Interviewer: A phenylalanine on a helix of Acetobacter SdhE, an FAD assembly factor, sits against both CDR1 and CDR2 of this nanobody. Here are the chains, numbered sequentially rather than by an antibody scheme.

Target: MQDNFTASSPSSSSSASGVAEDNLAARRRRLKFRANHRGTFETDILIGGFVEANADTMTAEELTDMENILEMPDPELTDWLFGRLPLPEEKATPMLRRMVEDSRIRRGG

Starting nanobody: QVQLVESGGGLVQAGGSLRLSCAASGNTPNRYIIGWYRQTPGSQRELVATIPAPDNTYAGNTNYVDSVKGRFTISGDNAKNTVYLQMSSLKPEDTAVYYCNLLFKSPETGGIGSYWGQGTQVTVSS

In silico complex, binder last:
């Protein structure tokens, strides 16, 4: 599954636009999978919920930002997303700021 | 639809104790987190403690912000569908409106959803 769209037609004469859209769709599906399979209840809601709601409208640059965020340790991510700790300036990216703000709004802040 | 009703707030002297209750009713999701939050005027709501409900039962790892660890305990009573916040060694800085929150992942959209109670006032006199 993870490799099917990056390798699905490496030698075929498909349109560049169609191949680019397939690659983005595959990235979005993988992102949703990764966000929903992090192994804790908090991550399923906070990270999985954000990615499920937003991945289909992320640009390629935003997808890259989000993919990098998912490499961060989950205890740190959930501390920021639940508002237990403030988001450090040195860790902030445009997407991480958006996630923290979205979580705050959804909690009714 | 889910309704959350807080109770148990009041006036107490510093060093005292209170137990807050959050009763949940209605069509609760299968998986959710109950959280206690508190708010003083002019500030954003601050998380206090959480308890997961992974199979519509209050179980799993509870979590606390540092300012209340060792003084507050969150727990659940599955038979009453009620979550408690036992507050001990209360300080004047614990004075706030305390809110119960139910946080879940929407089965329809996959996104984050929440329900809030009305709040209950806790006042700790010095």
């Amino acid at each position: 599954m993870q490799d099917n769209f990056t390798a699905s037609s490496p030698s075929s004469s498909s349109s560049a636009s169609g191949v680019a859209e397939d690659n983005l769709a595959a990235r979005r599906r993988r992102l949703k999978f990764r966000a929903n399979h992090r192994g804790t209840f908090e991550t399923d809601i906070l990270i999985g919920g954000f990615v499920e709601a937003n991945a289909d409208t992320m640009t390629a640059e935003e997808l890259t930002d989000m993919e990098n965020i998912l490499e961060m340790p989950d205890p740190e991510l959930t501390d920021w997303l639940f508002g237990r700790l403030p988001l450090p300036e040195e860790k902030a990216t445009p997407m991480l700021r958006r996630m923290v703000e979205d979580s705050r709004i959804r909690r009714g802040g | 639809q889910v309704q959350l009703v807080e109770s148990g707030g009041g006036l107490v002297q510093a060093g005292g104790s209170l137990r807050l209750s959050c009763a949940a009713s209605g069509n609760t999701p299968n998986r959710y987190i109950i959280g206690w939050y508190r708010q003083t005027p002019g500030s954003q709501r601050e998380l206090v403690a959480t308890i997961p409900a992974p199979d519509n039962t209050y179980a799993g790892n509870t979590n606390y912000v540092d300012s209340v660890k060792g003084r507050f305990t969150i727990s659940g009573d599955n038979a009453k569908n009620t979550v408690y916040l036992q507050m001990s060694s209360l300080k004047p800085e614990d004075t706030a409106v305390y809110y119960c929150n139910l946080l879940f992942k929407s089965p329809e959209t996959g996104g984050i959803g929440s329900y809030w109670g009305q709040g209950t006032q806790v006042t700790v006199s010095s």

What surrounds that residue?

Designer: It is the target's Phe41. The mostly helical site also offers greasy Ile45, Leu46 and Phe82, acidic Glu42 and Asp44, and basic Arg106 and Arg107. Every structure and binding effect here is computed, not measured.

Interviewer: Each step mutates the parent, the best nanobody so far. Take P54W+G110H. Pro54 in CDR2 lies against the target's Phe41, while Gly110 in CDR3 grazes its Gly48, Gly49 and Glu52.

Designer: The pair is predicted to be neutral, so the parent stays. Trp54 keeps the Phe41 contact, His110 meets the target's Glu52, and framework Gln44 reaches its Arg104. The added bulk seems to fit without buying anything.

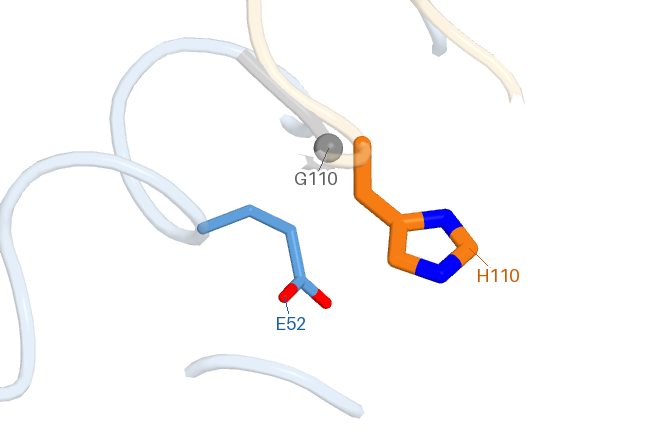
G110H beside the target's Glu52, with the old side chain gray, the new one orange and target residues blue. Each close-up shows one of several predicted models, with close polar atoms joined by dashes; the text counts only contacts that most of the models share.

Interviewer: What about P52T? Pro52, also in CDR2, rests on the target's Phe41.

Designer: It is predicted to be tolerated, with no real gain, and is not kept. Threonine makes the same contact, so the proline ring appears dispensable.

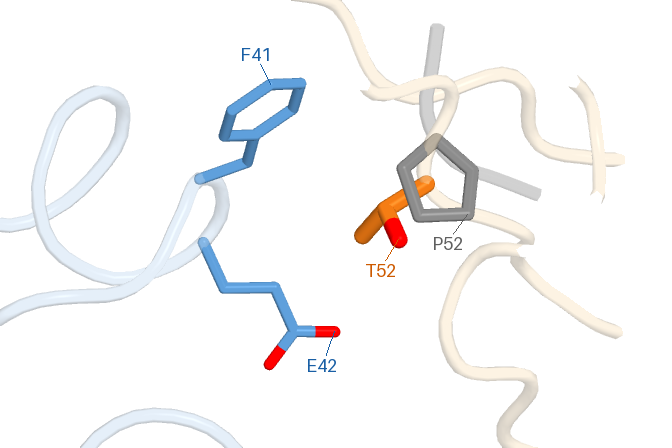
P52T with the target's Phe41 and Glu42.

Interviewer: And I112M? Ile112 in CDR3 touches the target's Leu46, Gly49 and Arg106.

Designer: Predicted binding is about the same, and isoleucine stays. Methionine keeps Leu46 and Arg106 while trading Gly49 for the target's Ile45 and Ser103. Its flexible, greasy chain probably adapts to the space.

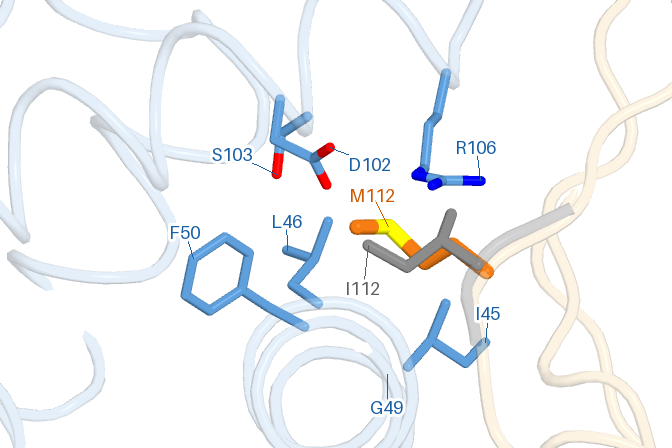
I112M among the target's Ile45, Leu46, Gly49 and Arg106.

Interviewer: P52D puts an acid where proline meets the target's Phe41. How does that go?

Designer: This design is predicted to bind better and becomes the parent. Asp52 still lies against Phe41 and finds no new partner, so the contacts don't explain the gain. Since threonine made no difference, merely removing proline seems insufficient.

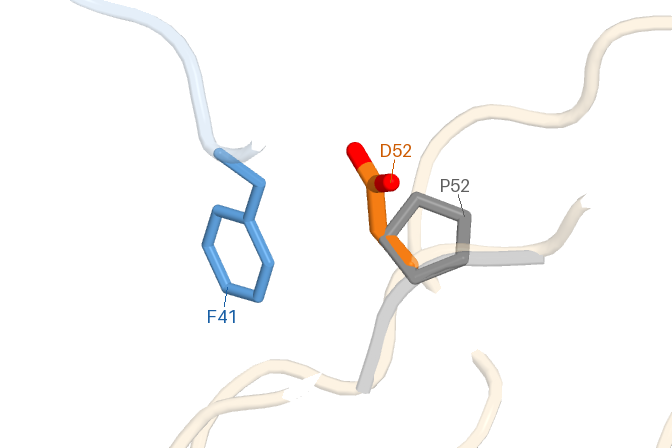
P52D next to the target's Phe41.

Interviewer: Now D52I+L103F. Asp52 touches the target's Phe41, and Leu103 in CDR3 sits on its Ile45 and Phe82.

Designer: Together they are predicted to be highly damaging and are dropped. Ile52 retains Phe41, while Phe103 keeps Ile45 but swaps Phe82 for the target's Leu46. The binder also loses the salt bridge from Arg31 to Asp44, and contacts from Leu47 to Arg84 and Pro54 to Phe41. Such scattered losses suggest a shifted fit, which either mutation could cause.

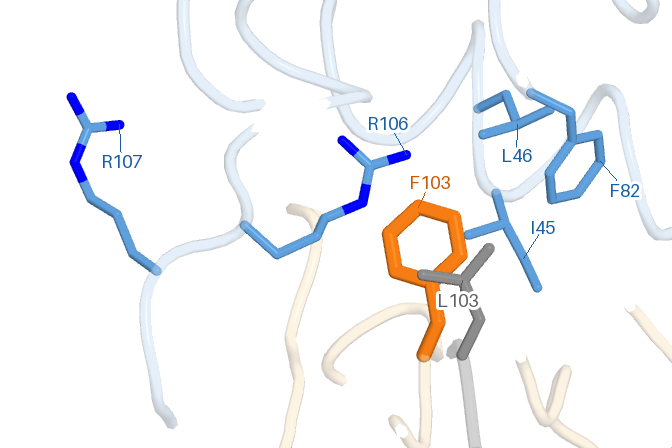
L103F with the target's Ile45, Leu46 and Phe82.

Interviewer: What of R31Y+L103F? Arg31 in CDR1 leans on the target's Phe41 and pairs with its Asp44, and Leu103 again starts on Ile45 and Phe82.

Designer: The prediction is much worse binding, so neither is kept. Tyr31 holds Phe41 but cannot form the salt bridge. Phe103 touches the target's Ile45, Leu46 and Phe82, yet the binder's Ile33 leaves Phe41, and its Asp52 comes near the target's like-charged Glu42. A ring at 103 is a suspect in both steps, though never isolated.

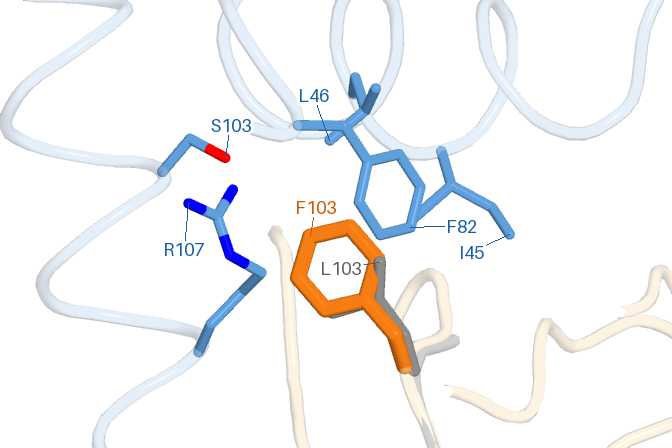
L103F, here paired with R31Y, near the target's Ile45, Leu46 and Phe82.

Interviewer: Consider L103M+K105N. Besides Leu103's greasy contacts, this involves CDR3's Lys105, which hydrogen-bonds to the target's Asn36, forms a salt bridge with Asp44 and lies along Ile45 and Gly49.

Designer: That combination is predicted to be strongly deleterious, and the parent stands. Met103 keeps leucine's partners and adds the target's Leu46. Asn105 retains Ile45 and bonds to the backbone of Asp44, but the salt bridge and the Asn36 bond disappear. Lysine's reach and charge may be what is missing, though methionine could share the blame.

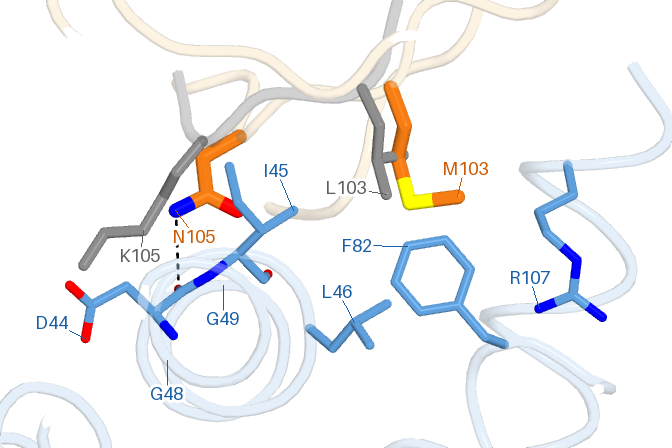
K105N and L103M around the target's Asp44, Ile45, Leu46 and Phe82.

Interviewer: And K105Y+G110D? Lys105 has those same partners, and Gly110 only skims the target around Gly49 and Glu52.

Designer: It is predicted to bind far worse and is discarded. Tyr105 lies against the target's Gly49 and Glu52, giving up Asn36, Asp44 and Ile45, while Asp110 just brushes Ala53. Removing a positive charge and adding a negative one plausibly suits this acidic stretch poorly.

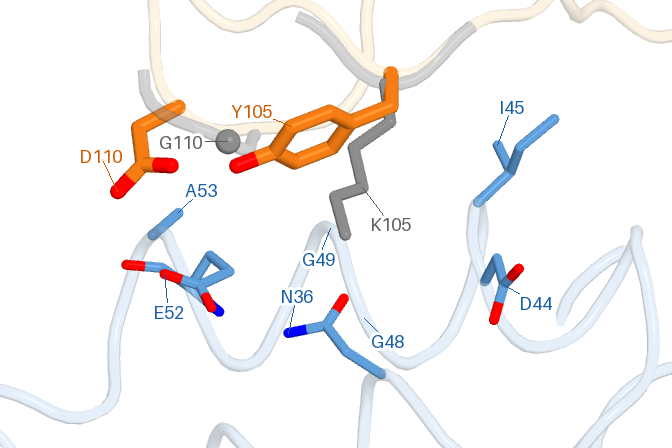
K105Y and G110D near the target's Asn36, Asp44, Gly49, Glu52 and Ala53.

Interviewer: How about R31K, at the arginine that contacts the target's Phe41 and Asp44?

Designer: The swap is predicted to be advantageous, and Lys31 joins Asp52 in the parent. Lysine keeps both the ring contact and the salt bridge. Its slimmer tip may fit more easily, but the contacts show no difference.

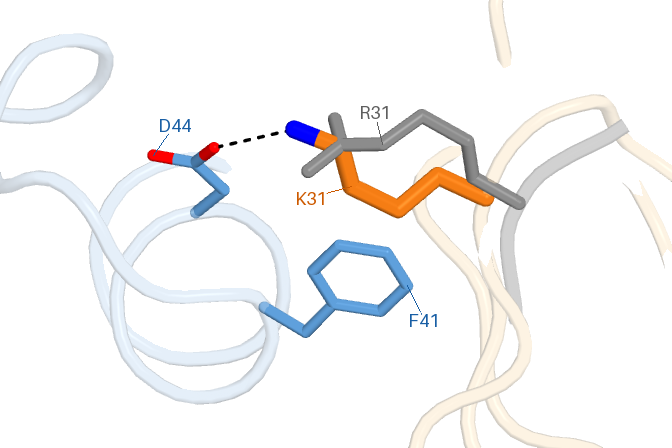
R31K with the target's Phe41 and Asp44.

Interviewer: Then T109K+G111L, in CDR3. Thr109 hardly reaches the target's Glu52, and Gly111 only grazes its Gly49 and Ala53.

Designer: Binding is predicted to be worse, so both are left behind. Lys109 finds no lasting partner, Leu111 settles on Ala53, and the binder's Lys105 gains a salt bridge to Glu52. Those additions don't account for the decline; perhaps the loop needs glycine's flexibility.

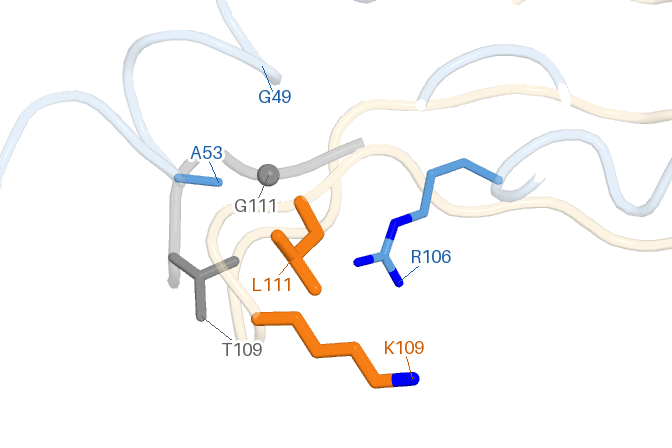
G111L and T109K with the target's Gly49, Ala53 and Arg106.

Interviewer: What does K31N do, given that Lys31 touches the target's Phe41 and pairs with its Asp44?

Designer: It is predicted to be deleterious, and lysine remains. Asn31 keeps Phe41 but loses the salt bridge. Because this mutation comes alone, it supports a preference for a long, positive side chain here, consistent with the earlier tyrosine.

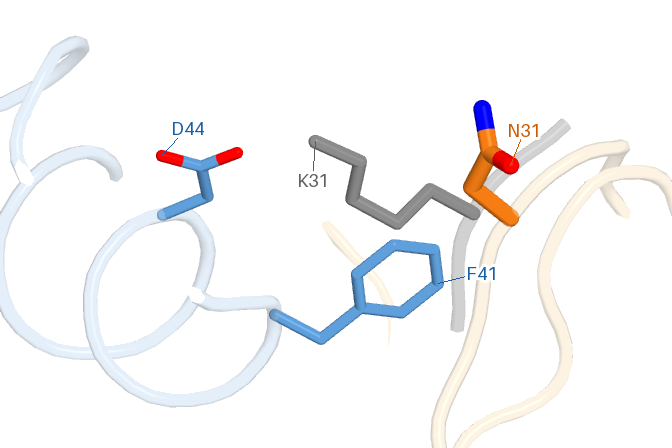
K31N beside the target's Phe41 and Asp44.

Interviewer: Take I33L+L103Y. Ile33 in CDR1 spans the target's Phe41, Glu42, Ile45 and Phe82. Leu103 now touches its Ile45, Leu46, Phe82 and Arg107.

Designer: These are predicted to be severely damaging and are not carried forward. Leu33 retains only Glu42, and Tyr103 only Leu46. The binder's Trp116 also loses its hydrogen bond to the backbone of the target's Arg107. The hydrophobic center seems to come apart, though I can't say which mutation is responsible.

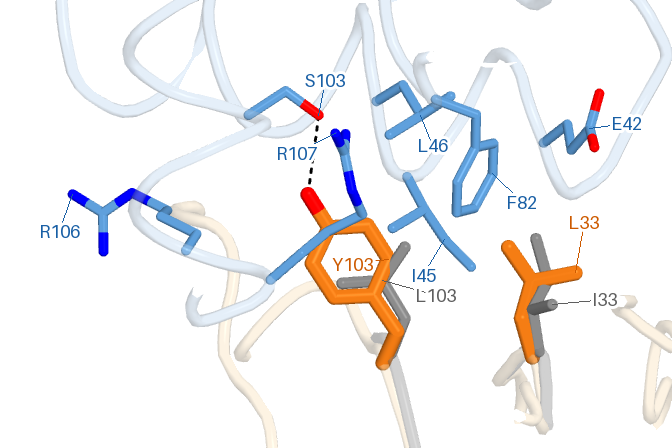
L103Y and I33L among the target's Glu42, Ile45, Leu46 and Phe82.

Interviewer: And I112L? Ile112 is resting on the target's Leu46, Gly49 and Arg106.

Designer: The leucine version is predicted to bind much worse, so isoleucine stays. Leu112 touches the target's Ile45 and Leu46 but leaves Gly49 and Arg106, and the binder's Leu103 slips off Leu46. Shape probably matters here: unbranched methionine could adapt in an earlier parent, whereas leucine's branch, farther out than isoleucine's, may not fit.

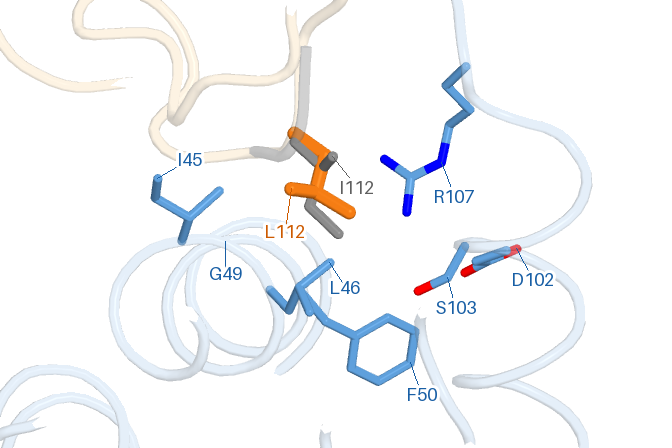
I112L with the target's Ile45, Leu46 and Gly49.

Interviewer: What happens with P54T+S114D? Pro54 lies on the target's Phe41, and Ser114 in CDR3 hydrogen-bonds to the backbone of its Arg106.

Designer: The pair is predicted to be beneficial, and both enter the parent. Thr54 scarcely touches Phe41, Asp114 rests against Arg106, and framework Arg45 reaches the target's Arg107. The gain comes despite losing Ser114's hydrogen bond, Trp116's bond to Arg107, Lys31's salt bridge and the binder's Thr50 contact with Phe82. An acid may suit the target's nearby arginines, but no salt bridge appears there, and neither mutation is isolated.

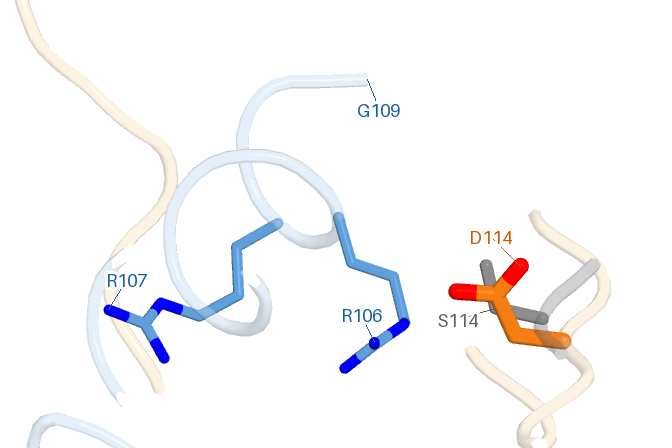
S114D near the target's Arg106 and Arg107.

Interviewer: What about K105I+D114E? Lys105 bonds to the target's Asn36 and lies along its Ile45 and Gly49, while Asp114 meets its Arg106.

Designer: Worse binding is predicted, and the parent is unchanged. Ile105 keeps only Ile45, and Glu114 still touches Arg106. The binder's Lys31 salt bridge and Thr50 contact return, evidently without compensating. Every replacement of Lys105 loses the Asn36 bond, making that a plausible cause, though each comes with another mutation.

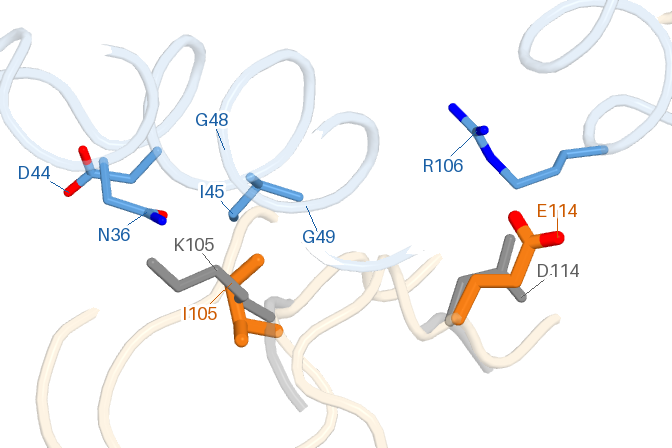
K105I and D114E with the target's Asn36, Ile45, Gly49 and Arg106.

Interviewer: And I112Y? In this parent Ile112 nestles among the target's Ile45, Leu46, Gly49, Phe50 and Arg106.

Designer: Tyrosine is predicted to be very damaging and is rejected. It keeps all those partners and adds a hydrogen bond to the target's Asp102, so the contacts alone don't explain the loss. A rigid ring may crowd a space better shaped for isoleucine or methionine.

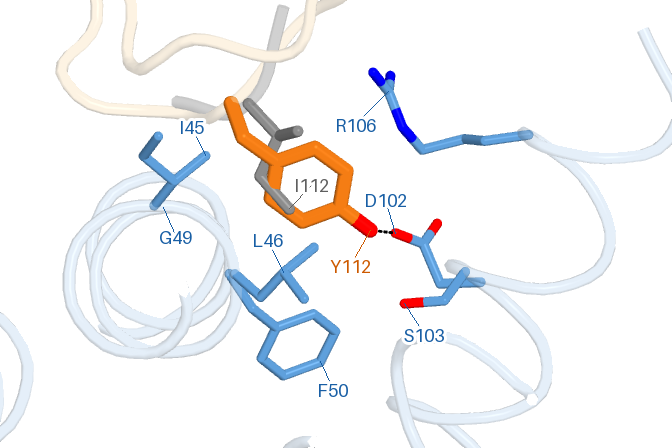
I112Y among the target's Ile45, Leu46, Phe50, Asp102 and Arg106.

Interviewer: Which design comes out best overall?

Designer: The one carrying R31K+P52D+P54T+S114D. It is predicted to bind far better than the starting nanobody, and its interface is modelled with confidence.

Final nanobody: QVQLVESGGGLVQAGGSLRLSCAASGNTPNKYIIGWYRQTPGSQRELVATIDATDNTYAGNTNYVDSVKGRFTISGDNAKNTVYLQMSSLKPEDTAVYYCNLLFKSPETGGIGDYWGQGTQVTVSS

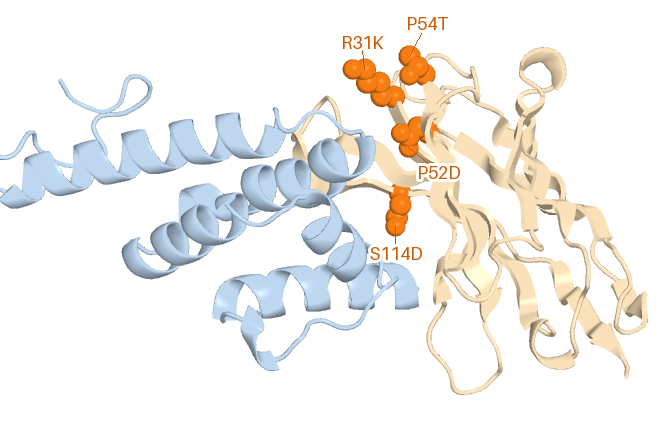
The final complex, with the target pale blue, the binder pale orange and side chains that differ from the start as orange spheres.

Interviewer: So what does this target want from a binder?

Designer: The predictions favor aliphatic side chains over the target's Phe41, Ile45, Leu46 and Phe82, supplied by the binder's Ile33, Leu103 and Ile112. Methionine is tolerated at 112, but leucine and tyrosine should be avoided. Rings at 103 also look risky, though that evidence comes from paired mutations.

Around that center, the predictions favor the binder's Lys105 reaching the target's Asn36, and Lys31 and Asp52 beside its Phe41, even though Lys31's salt bridge comes and goes. Asp114, together with Thr54, is favored at the arginine-rich edge, where the framework's Tyr37, Arg45 and Trp116 meet the target's Arg107. Extra bulk at binder positions 109 to 111 brings no predicted benefit, and a new contact is no reason in itself to expect tighter binding.